# Reshaping a minibinder's interface with a Dabb family protein

The starting design was a 79-residue minibinder that laid two helices against a Dabb family protein from Nakamurella. Every structure here was computed, so each effect on binding is a prediction rather than a measurement.

Target sequence: MIRHILLAQVPTESEKAMLQSFDDLRAVVDRLPGATGLAFGPSRSPEALERGFTHGLCIDFVDHDALKLYADDAEHRAIGQRIVGCALGGVDGLVVVDLELH

Starting binder sequence: MSPEIRQLLAQLADEAADRIAEAEGLPSSEFGQLFAEAYKEISALFEEIRRAAGDGLSEEEVFRLAERAFERWLEEELR

Predicted structure:
């Protein structure tokens, strides 16, 4: 199981567009084999350790082959370009990790 | 820089990462790094041209110049 996590620095003026981009990934996740568990939203952490990464999403993949199908998907890549547009400083406003769950 | 311009820069970087991966026979696992490097390059070209132009060009005009410079850079990378 691989847990895909994206964290984003999202300026206030881009929040609506960013959340729409995250929601549009639902159609991609629903159609791709081995992809499940899309969840996203703003950080509500009381610990004040977000470091400006105000929003995030999570998707679970059964294995690396499922992750590859998502990574290569044209609709996901187009939504990804919108996500970069909504992030503070573009790519610099994003952190992406793919956690191997044990 | 407007969100619309950032999205266009990301589109160019996405296309460039594909072209580099294909030309070098790289696996799809390399795409993310190629994308980030290409985005860094096109963003730097955009900012350099914007700085040189001052208020003399719109963001769209700066983008079109950056796009042409980026294409020349990419052609050299693929030779």
């Amino acid at each position: 199981m691989i847990r895909h996590i994206l964290l984003a620095q999202v300026p206030t003026e881009s929040e609506k567009a960013m959340l729409q981009s995250f929601d549009d990934l639902r159609a991609v996740v629903d159609r791709l084999p081995g992809a499940t568990g899309l969840a996203f939203g703003p950080s509500r952490s009381p610990e004040a350790l977000e470091r400006g990464f105000t929003h995030g999403l999570c998707i679970d993949f059964v294995d690396h082959d499922a992750l590859k199908l998502y990574a290569d998907d044209a609709e996901h890549r187009a939504i990804g370009q919108r996500i970069v547009g909504c992030a503070l400083g573009g790519v610099d406003g994003l952190v992406v990790v793919d956690l191997e769950l044990h | 820089m407007s969100p619309e311009i950032r999205q266009l820069l990301a589109q160019l970087a996405d296309e460039a990462a594909d072209r580099i991966a294909e030309a070098e026979g790289l696996p799809s696992s390399e795409f993310g790094q190629l994308f980030a490097e290409a985005y860094k390059e096109i963003s730097a070209l955009f900012e350099e041209i914007r700085r040189a132009a001052g208020d003399g060009l719109s963001e769209e005009e700066v983008f079109r110049l950056a796009e042409r410079a980026f294409e020349r850079w990419l052609e050299e990378e693929l030779r």

Along the binder's first helix, R6 lay against target G85 and hydrogen-bonded to the backbone of G85 and A87. Binder Q7 rested on target Q81 and R82, A10 on Q81 and V84, and Q11 on Q81, while D14 and D18 formed salt bridges with target R77. From the second helix, F31 leaned on that same arginine, F35 covered target V84 and V91, and Y39 met target V84, G90 and V91.

Each candidate was built on and compared with the baseline, the best design up to that point.

## 1. R6H+Q7F+Y39F

R6H+Q7F+Y39F in the binder greatly weakened predicted binding. The original residues had spanned the target from Q81 to V91, with R6 supplying backbone hydrogen bonds. The candidate could not be placed reliably, and no single change could be blamed.

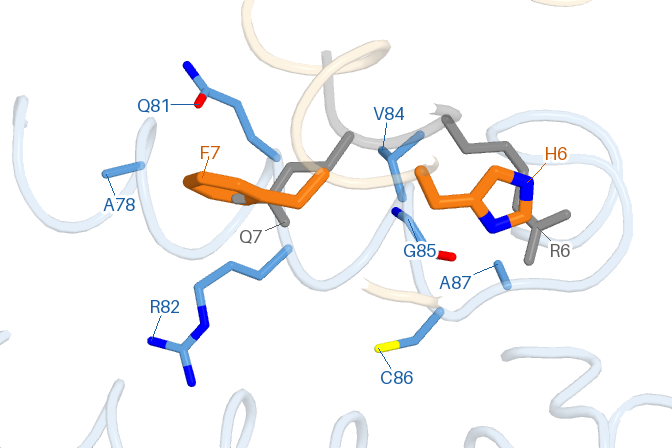
Binder changes R6H and Q7F near target Q81, R82, G85 and A87, with old side chains gray, new ones orange and target residues blue. Throughout, dashed lines are the polar contacts of just the one model drawn; the text counts only contacts that most of the models share.

## 2. D14F

For D14F, the computed consequence was much worse binding. Binder D14 had paired with target R77, and a phenyl ring offered bulk with no negative charge. Losing the salt bridge was a plausible cause, though there was no dependable pose to inspect.

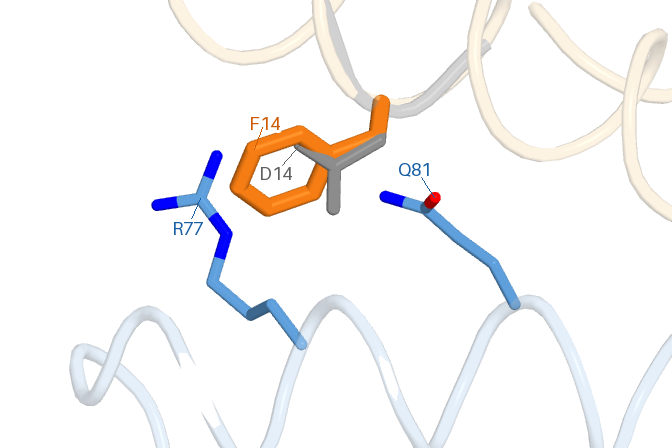
Binder D14F overlaid on the earlier design's pose, beside target R77 and Q81.

## 3. D14E

D14E sent predicted binding far below the baseline. The glutamate kept the salt bridge to target R77, lay against that side chain and hydrogen-bonded to target Q81, so the contacts did not explain the loss. Perhaps the extra methylene made the pairing more strained or more costly to hold still.

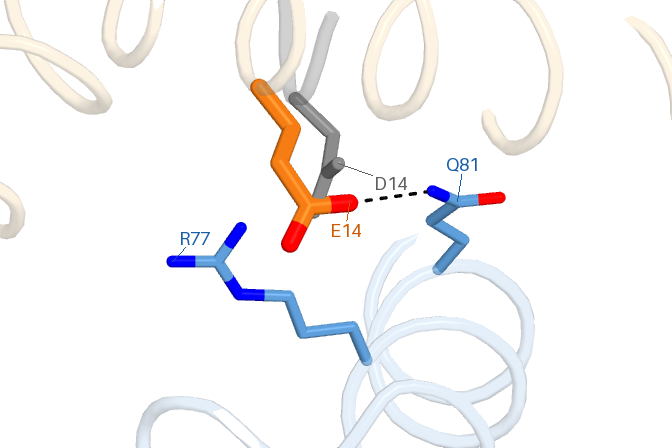
Binder D14E with target R77 and Q81.

## 4. R6I

Given R6I, the binder was expected to bind much more poorly, and its position on the target became uncertain. Arginine had reached the backbone of target G85 and A87, where a helix gives way to a loop. Helix ends often expose carbonyls, and an isoleucine side chain cannot donate hydrogen bonds to them, which may account for the drop.

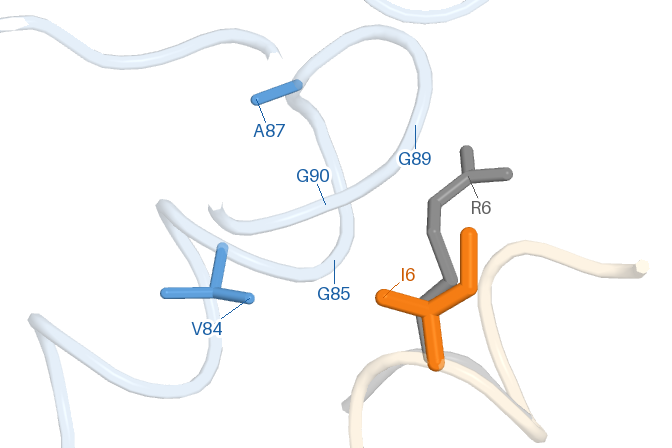
Binder R6I near target V84, G85, A87 and G90.

## 5. F31E

The prediction for F31E was impaired binding. The ring's contact with target R77 became a salt bridge, and binder D14 gained a hydrogen bond to target Q81, but the new carboxylate sat close to target D72. Repulsion and lost aromatic packing probably outweighed another ion pair to an arginine already served by binder D14 and D18.

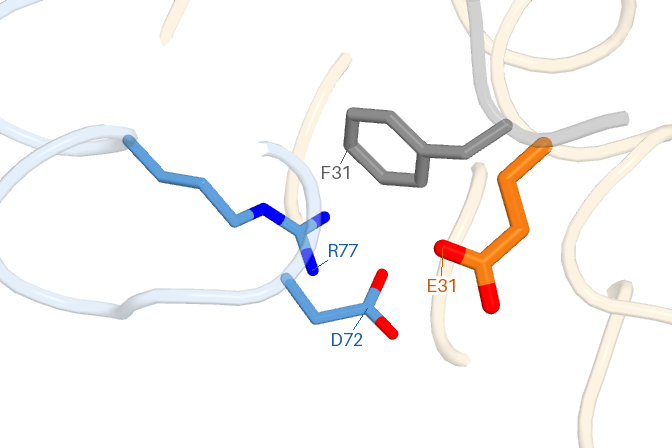
Binder F31E with target D72 and R77.

## 6. P3A

P3A left modelled binding about where it was. Proline had only grazed target S14 and G85, and alanine just brushed G85, consistent with a position on the rim of the interface. The change was not kept.

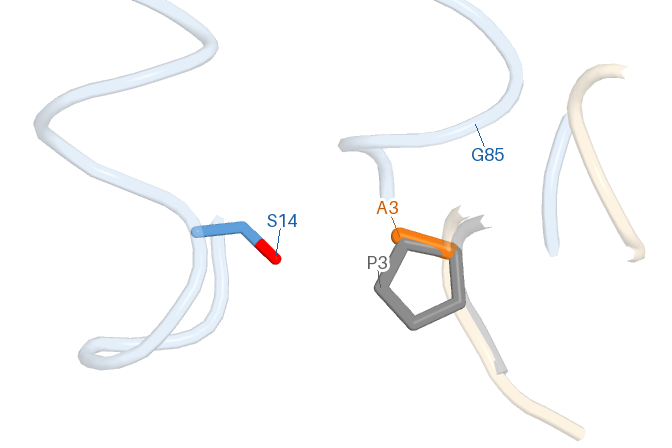
Binder P3A near target S14 and G85.

## 7. Y39F

With Y39F, computed binding improved, and the candidate became the baseline. The ring still met target V84, G90 and V91, while binder R6 gained contacts with V84 and G90. This largely nonpolar patch may have suited a ring with no hydroxyl to desolvate. The result also suggested that candidate 1 had suffered from its other changes.

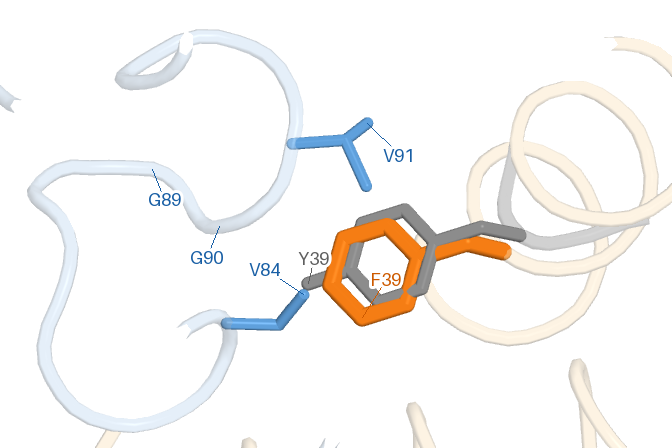
Binder Y39F against target V84, G90 and V91.

## 8. A10E+Q11L+D14T

A10E+Q11L+D14T put predicted binding sharply down on the baseline, with no trustworthy pose. All three original residues had touched target Q81, with A10 also against V84 and D14 paired with R77. Crowding at binder position 10 and loss of the salt bridge were both possible, but the effects could not be separated.

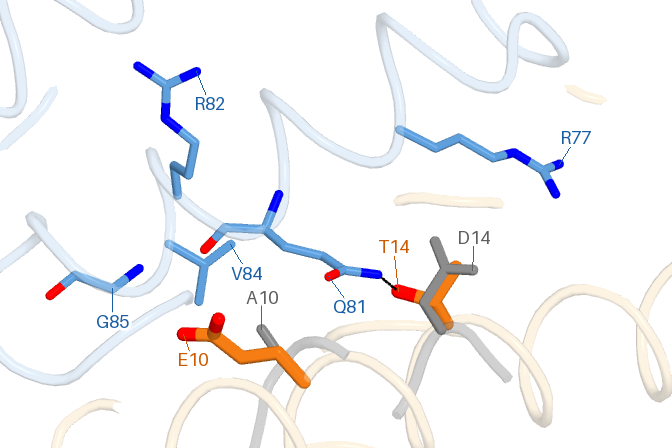
Binder A10E and D14T near target R77, Q81 and V84.

## 9. D14F

Given D14F, the binder now carrying F39 was expected to bind far worse. The aspartate had bridged to target R77 and rested on Q81, whereas the candidate found no settled placement. The gain on the second helix apparently could not make up for that.

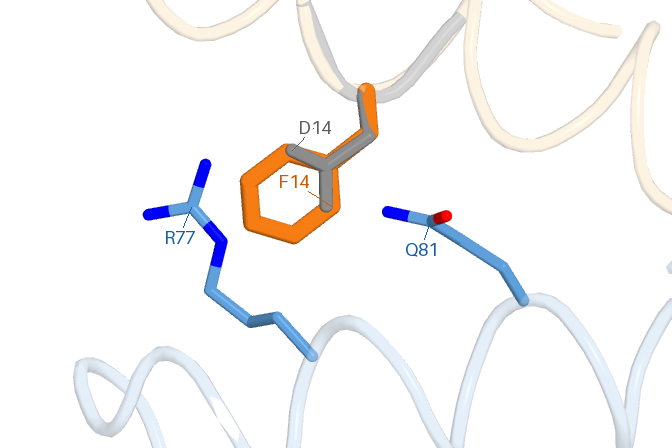
Binder D14F superimposed on the earlier design's pose, with target R77 and Q81.

## 10. A10R

Modelling A10R gave severely impaired binding and no reliable arrangement of the complex. The alanine methyl had been tucked against target Q81 and V84. A long, charged side chain probably did not fit where the two helices approached so closely.

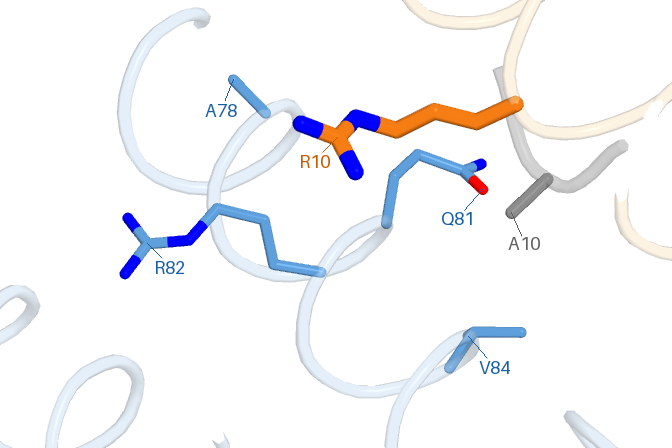
Binder A10R near target Q81, R82 and V84.

## 11. Q11R+D14R+A44Y

Q11R+D14R+A44Y weakened predicted binding drastically, leaving the pose unresolved. Binder Q11 and D14 had contacted target Q81, D14 had also paired with R77, and A44 had made no consistent contact. Two new positive charges near target R77 looked unfavorable, although this candidate did not isolate either.

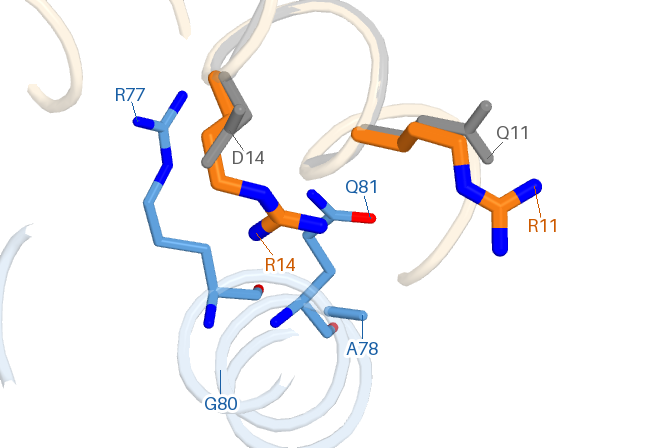
Binder D14R and Q11R overlaid on the earlier design's pose, near target R77 and Q81.

## 12. D14R

For D14R alone, computed binding again worsened greatly, and no new contacts could be assigned with confidence. An acidic partner of target R77 had become a bulky like charge, presumably turning attraction into repulsion. This change by itself could have accounted for the previous result.

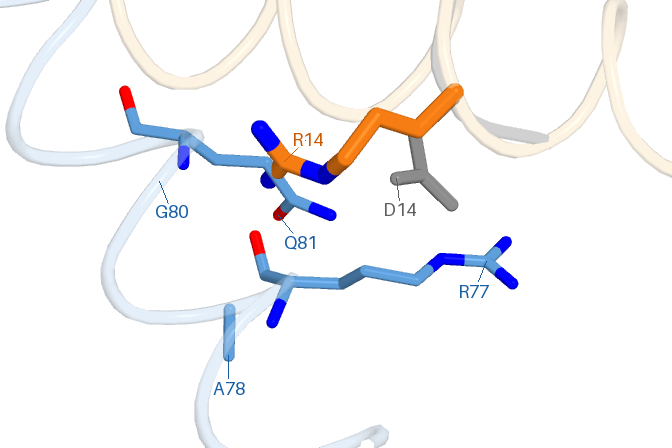
Binder D14R laid onto the earlier design's pose, near target R77 and Q81.

## 13. F39I

F39I took modelled binding far below the baseline. Phenylalanine had spanned target V84, G90 and V91, but isoleucine reached only V91. Binder R6 also lost its contacts with V84 and G90, and binder F35 came off V84, suggesting that the broad ring had helped organize its neighbours.

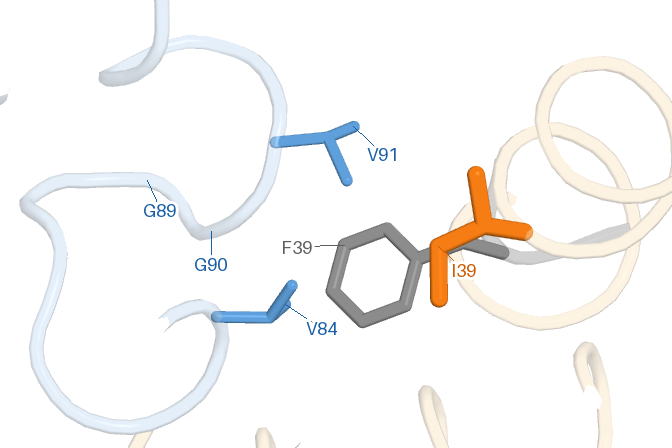
Binder F39I with target V84, G90 and V91.

## 14. F35L

Given F35L, the binder was predicted to hold the target much less well. The ring had covered target V84 and V91, while leucine made no lasting contact. Hydrophobic character alone seemed insufficient without the reach of phenylalanine.

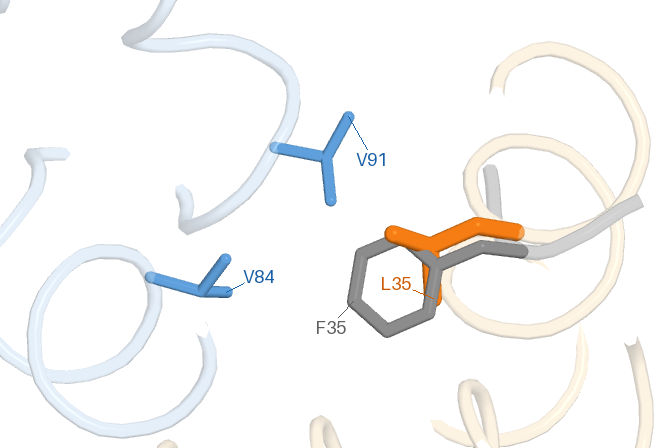
Binder F35L with target V84 and V91.

## 15. A10M+D18E+F31Y

The prediction for A10M+D18E+F31Y was heavily impaired binding, without a dependable pose. Binder A10 had fitted against target Q81 and V84, while D18 and F31 had engaged target R77. Every side chain grew, and although crowding at position 10 would agree with A10R, the other changes may also have contributed.

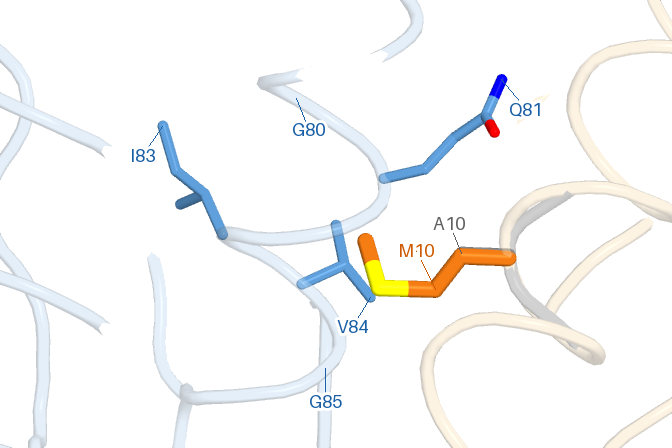
Binder A10M overlaid on the earlier design's pose, near target Q81, V84 and G85.

## 16. A36V

A36V strengthened predicted binding and joined Y39F in the baseline. Alanine had made no consistent contact, whereas valine just reached target V91. It may have extended the nonpolar surface beside binder F35 and F39, though so light a touch explained the gain only in part.

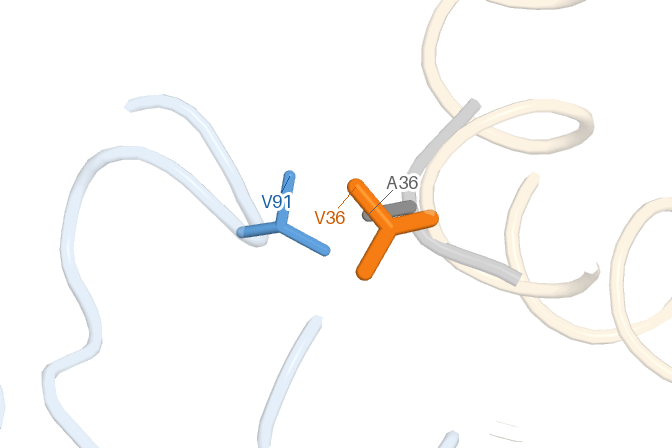
Binder A36V beside target V91.

## 17. D14F

With D14F on this baseline, computed binding once more worsened greatly, and the binder could not be positioned with confidence. Here the aspartate had both touched and hydrogen-bonded to target Q81, besides bridging to R77. Phenylalanine could supply neither polar interaction, a likely reason for the loss.

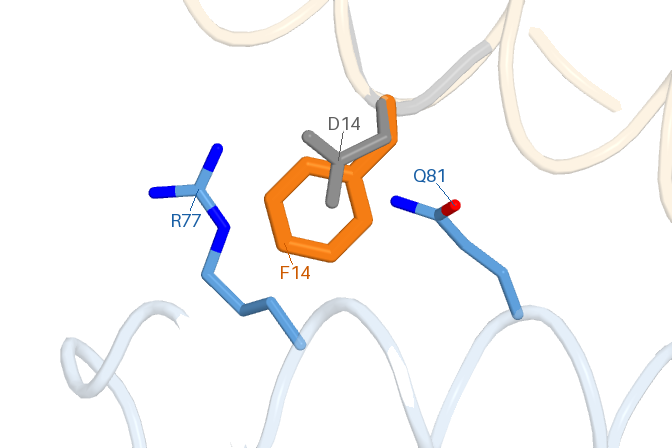
Binder D14F set onto the earlier design's pose, beside target R77 and Q81.

## 18. D14N+F39Y+K40R

D14N+F39Y+K40R brought predicted binding steeply down from the baseline. Binder N14 lost the salt bridge and hydrogen bond, only skimming target R77 and Q81. Y39 kept the ring's contacts, but binder R6 slipped off target V84 and G90. R40 formed a salt bridge with target D92, where lysine had merely grazed V91 and D92. Any benefit from that pair was probably swamped by neutralizing position 14 and restoring the hydroxyl at 39.

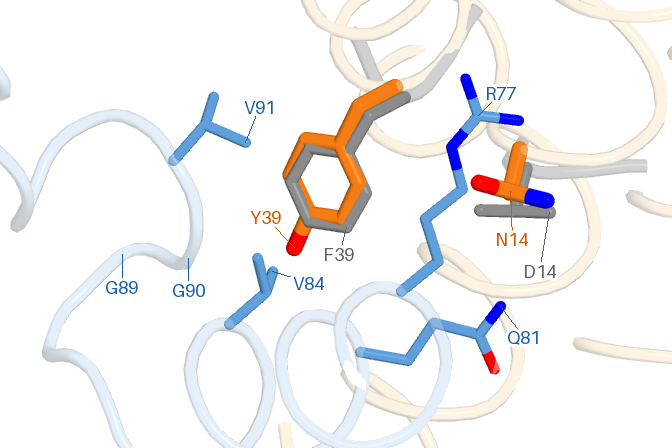
Binder F39Y and D14N with target R77, Q81, V84, G90 and V91.

## 19. Q7H+K40R+I42V

Given Q7H+K40R+I42V, the binder was expected to bind better, and all three changes were kept. H7 rested on target Q81 and R82 as glutamine had, R40 again bridged to target D92, and position 42 still made no regular contact. Binder V36 settled more fully onto target V91, while binder Q11 left target Q81. The new salt bridge was an appealing explanation, but none of these changes was tested alone.

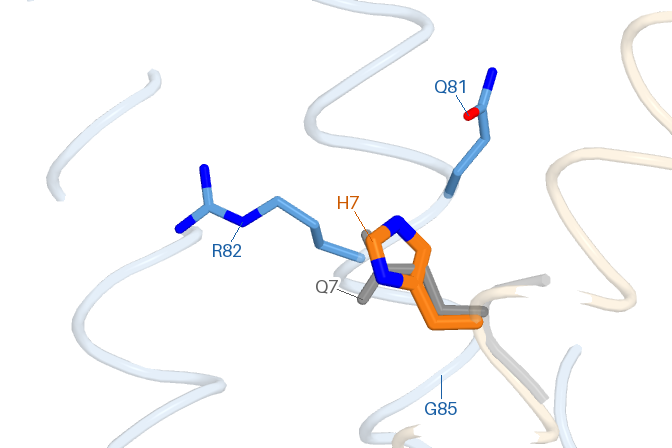
Binder Q7H near target Q81, R82 and G85.

## The final design and what the target favored

Candidate 19 was the best design overall, carrying Q7H+A36V+Y39F+K40R+I42V. Its predicted binding was far better than that of the starting design, and its interface was modelled with confidence.

Final binder sequence: MSPEIRHLLAQLADEAADRIAEAEGLPSSEFGQLFVEAFREVSALFEEIRRAAGDGLSEEEVFRLAERAFERWLEEELR

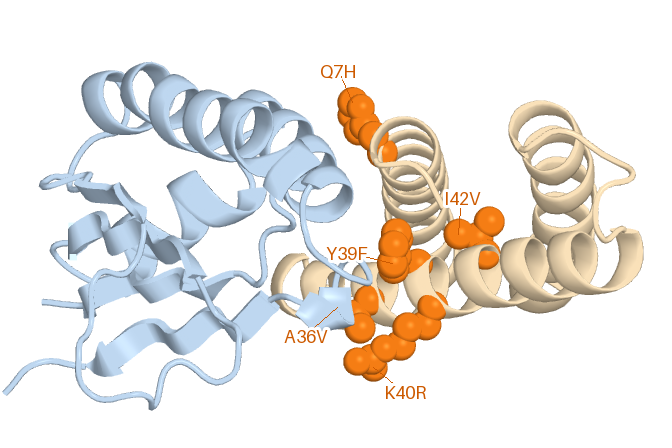
The whole final complex, with the target pale blue, the binder pale orange and side chains that differ from the start as orange spheres.

Around target R77, the predictions favored aspartate at binder position 14, where even glutamate fared badly, and phenylalanine over an acid at 31, near target D72. Along the first helix they favored a small alanine at 10 and an arginine at 6 that could hydrogen-bond to the target backbone. Binder D18 also paired with target R77, and S28 hydrogen-bonded to target K68 and D72 in the final model, but neither contribution was isolated.

Over target V84, G90 and V91, the predictions favored phenylalanines at binder positions 35 and 39, with valine alongside at 36. Histidine at 7 and an arginine at 40 facing target D92 were supported only as part of a combination. The changes they disfavored were replacing binder D14 or R6, enlarging A10, putting an acid near target D72, keeping a hydroxyl at 39, and trading the rings at 35 or 39 for smaller aliphatic side chains.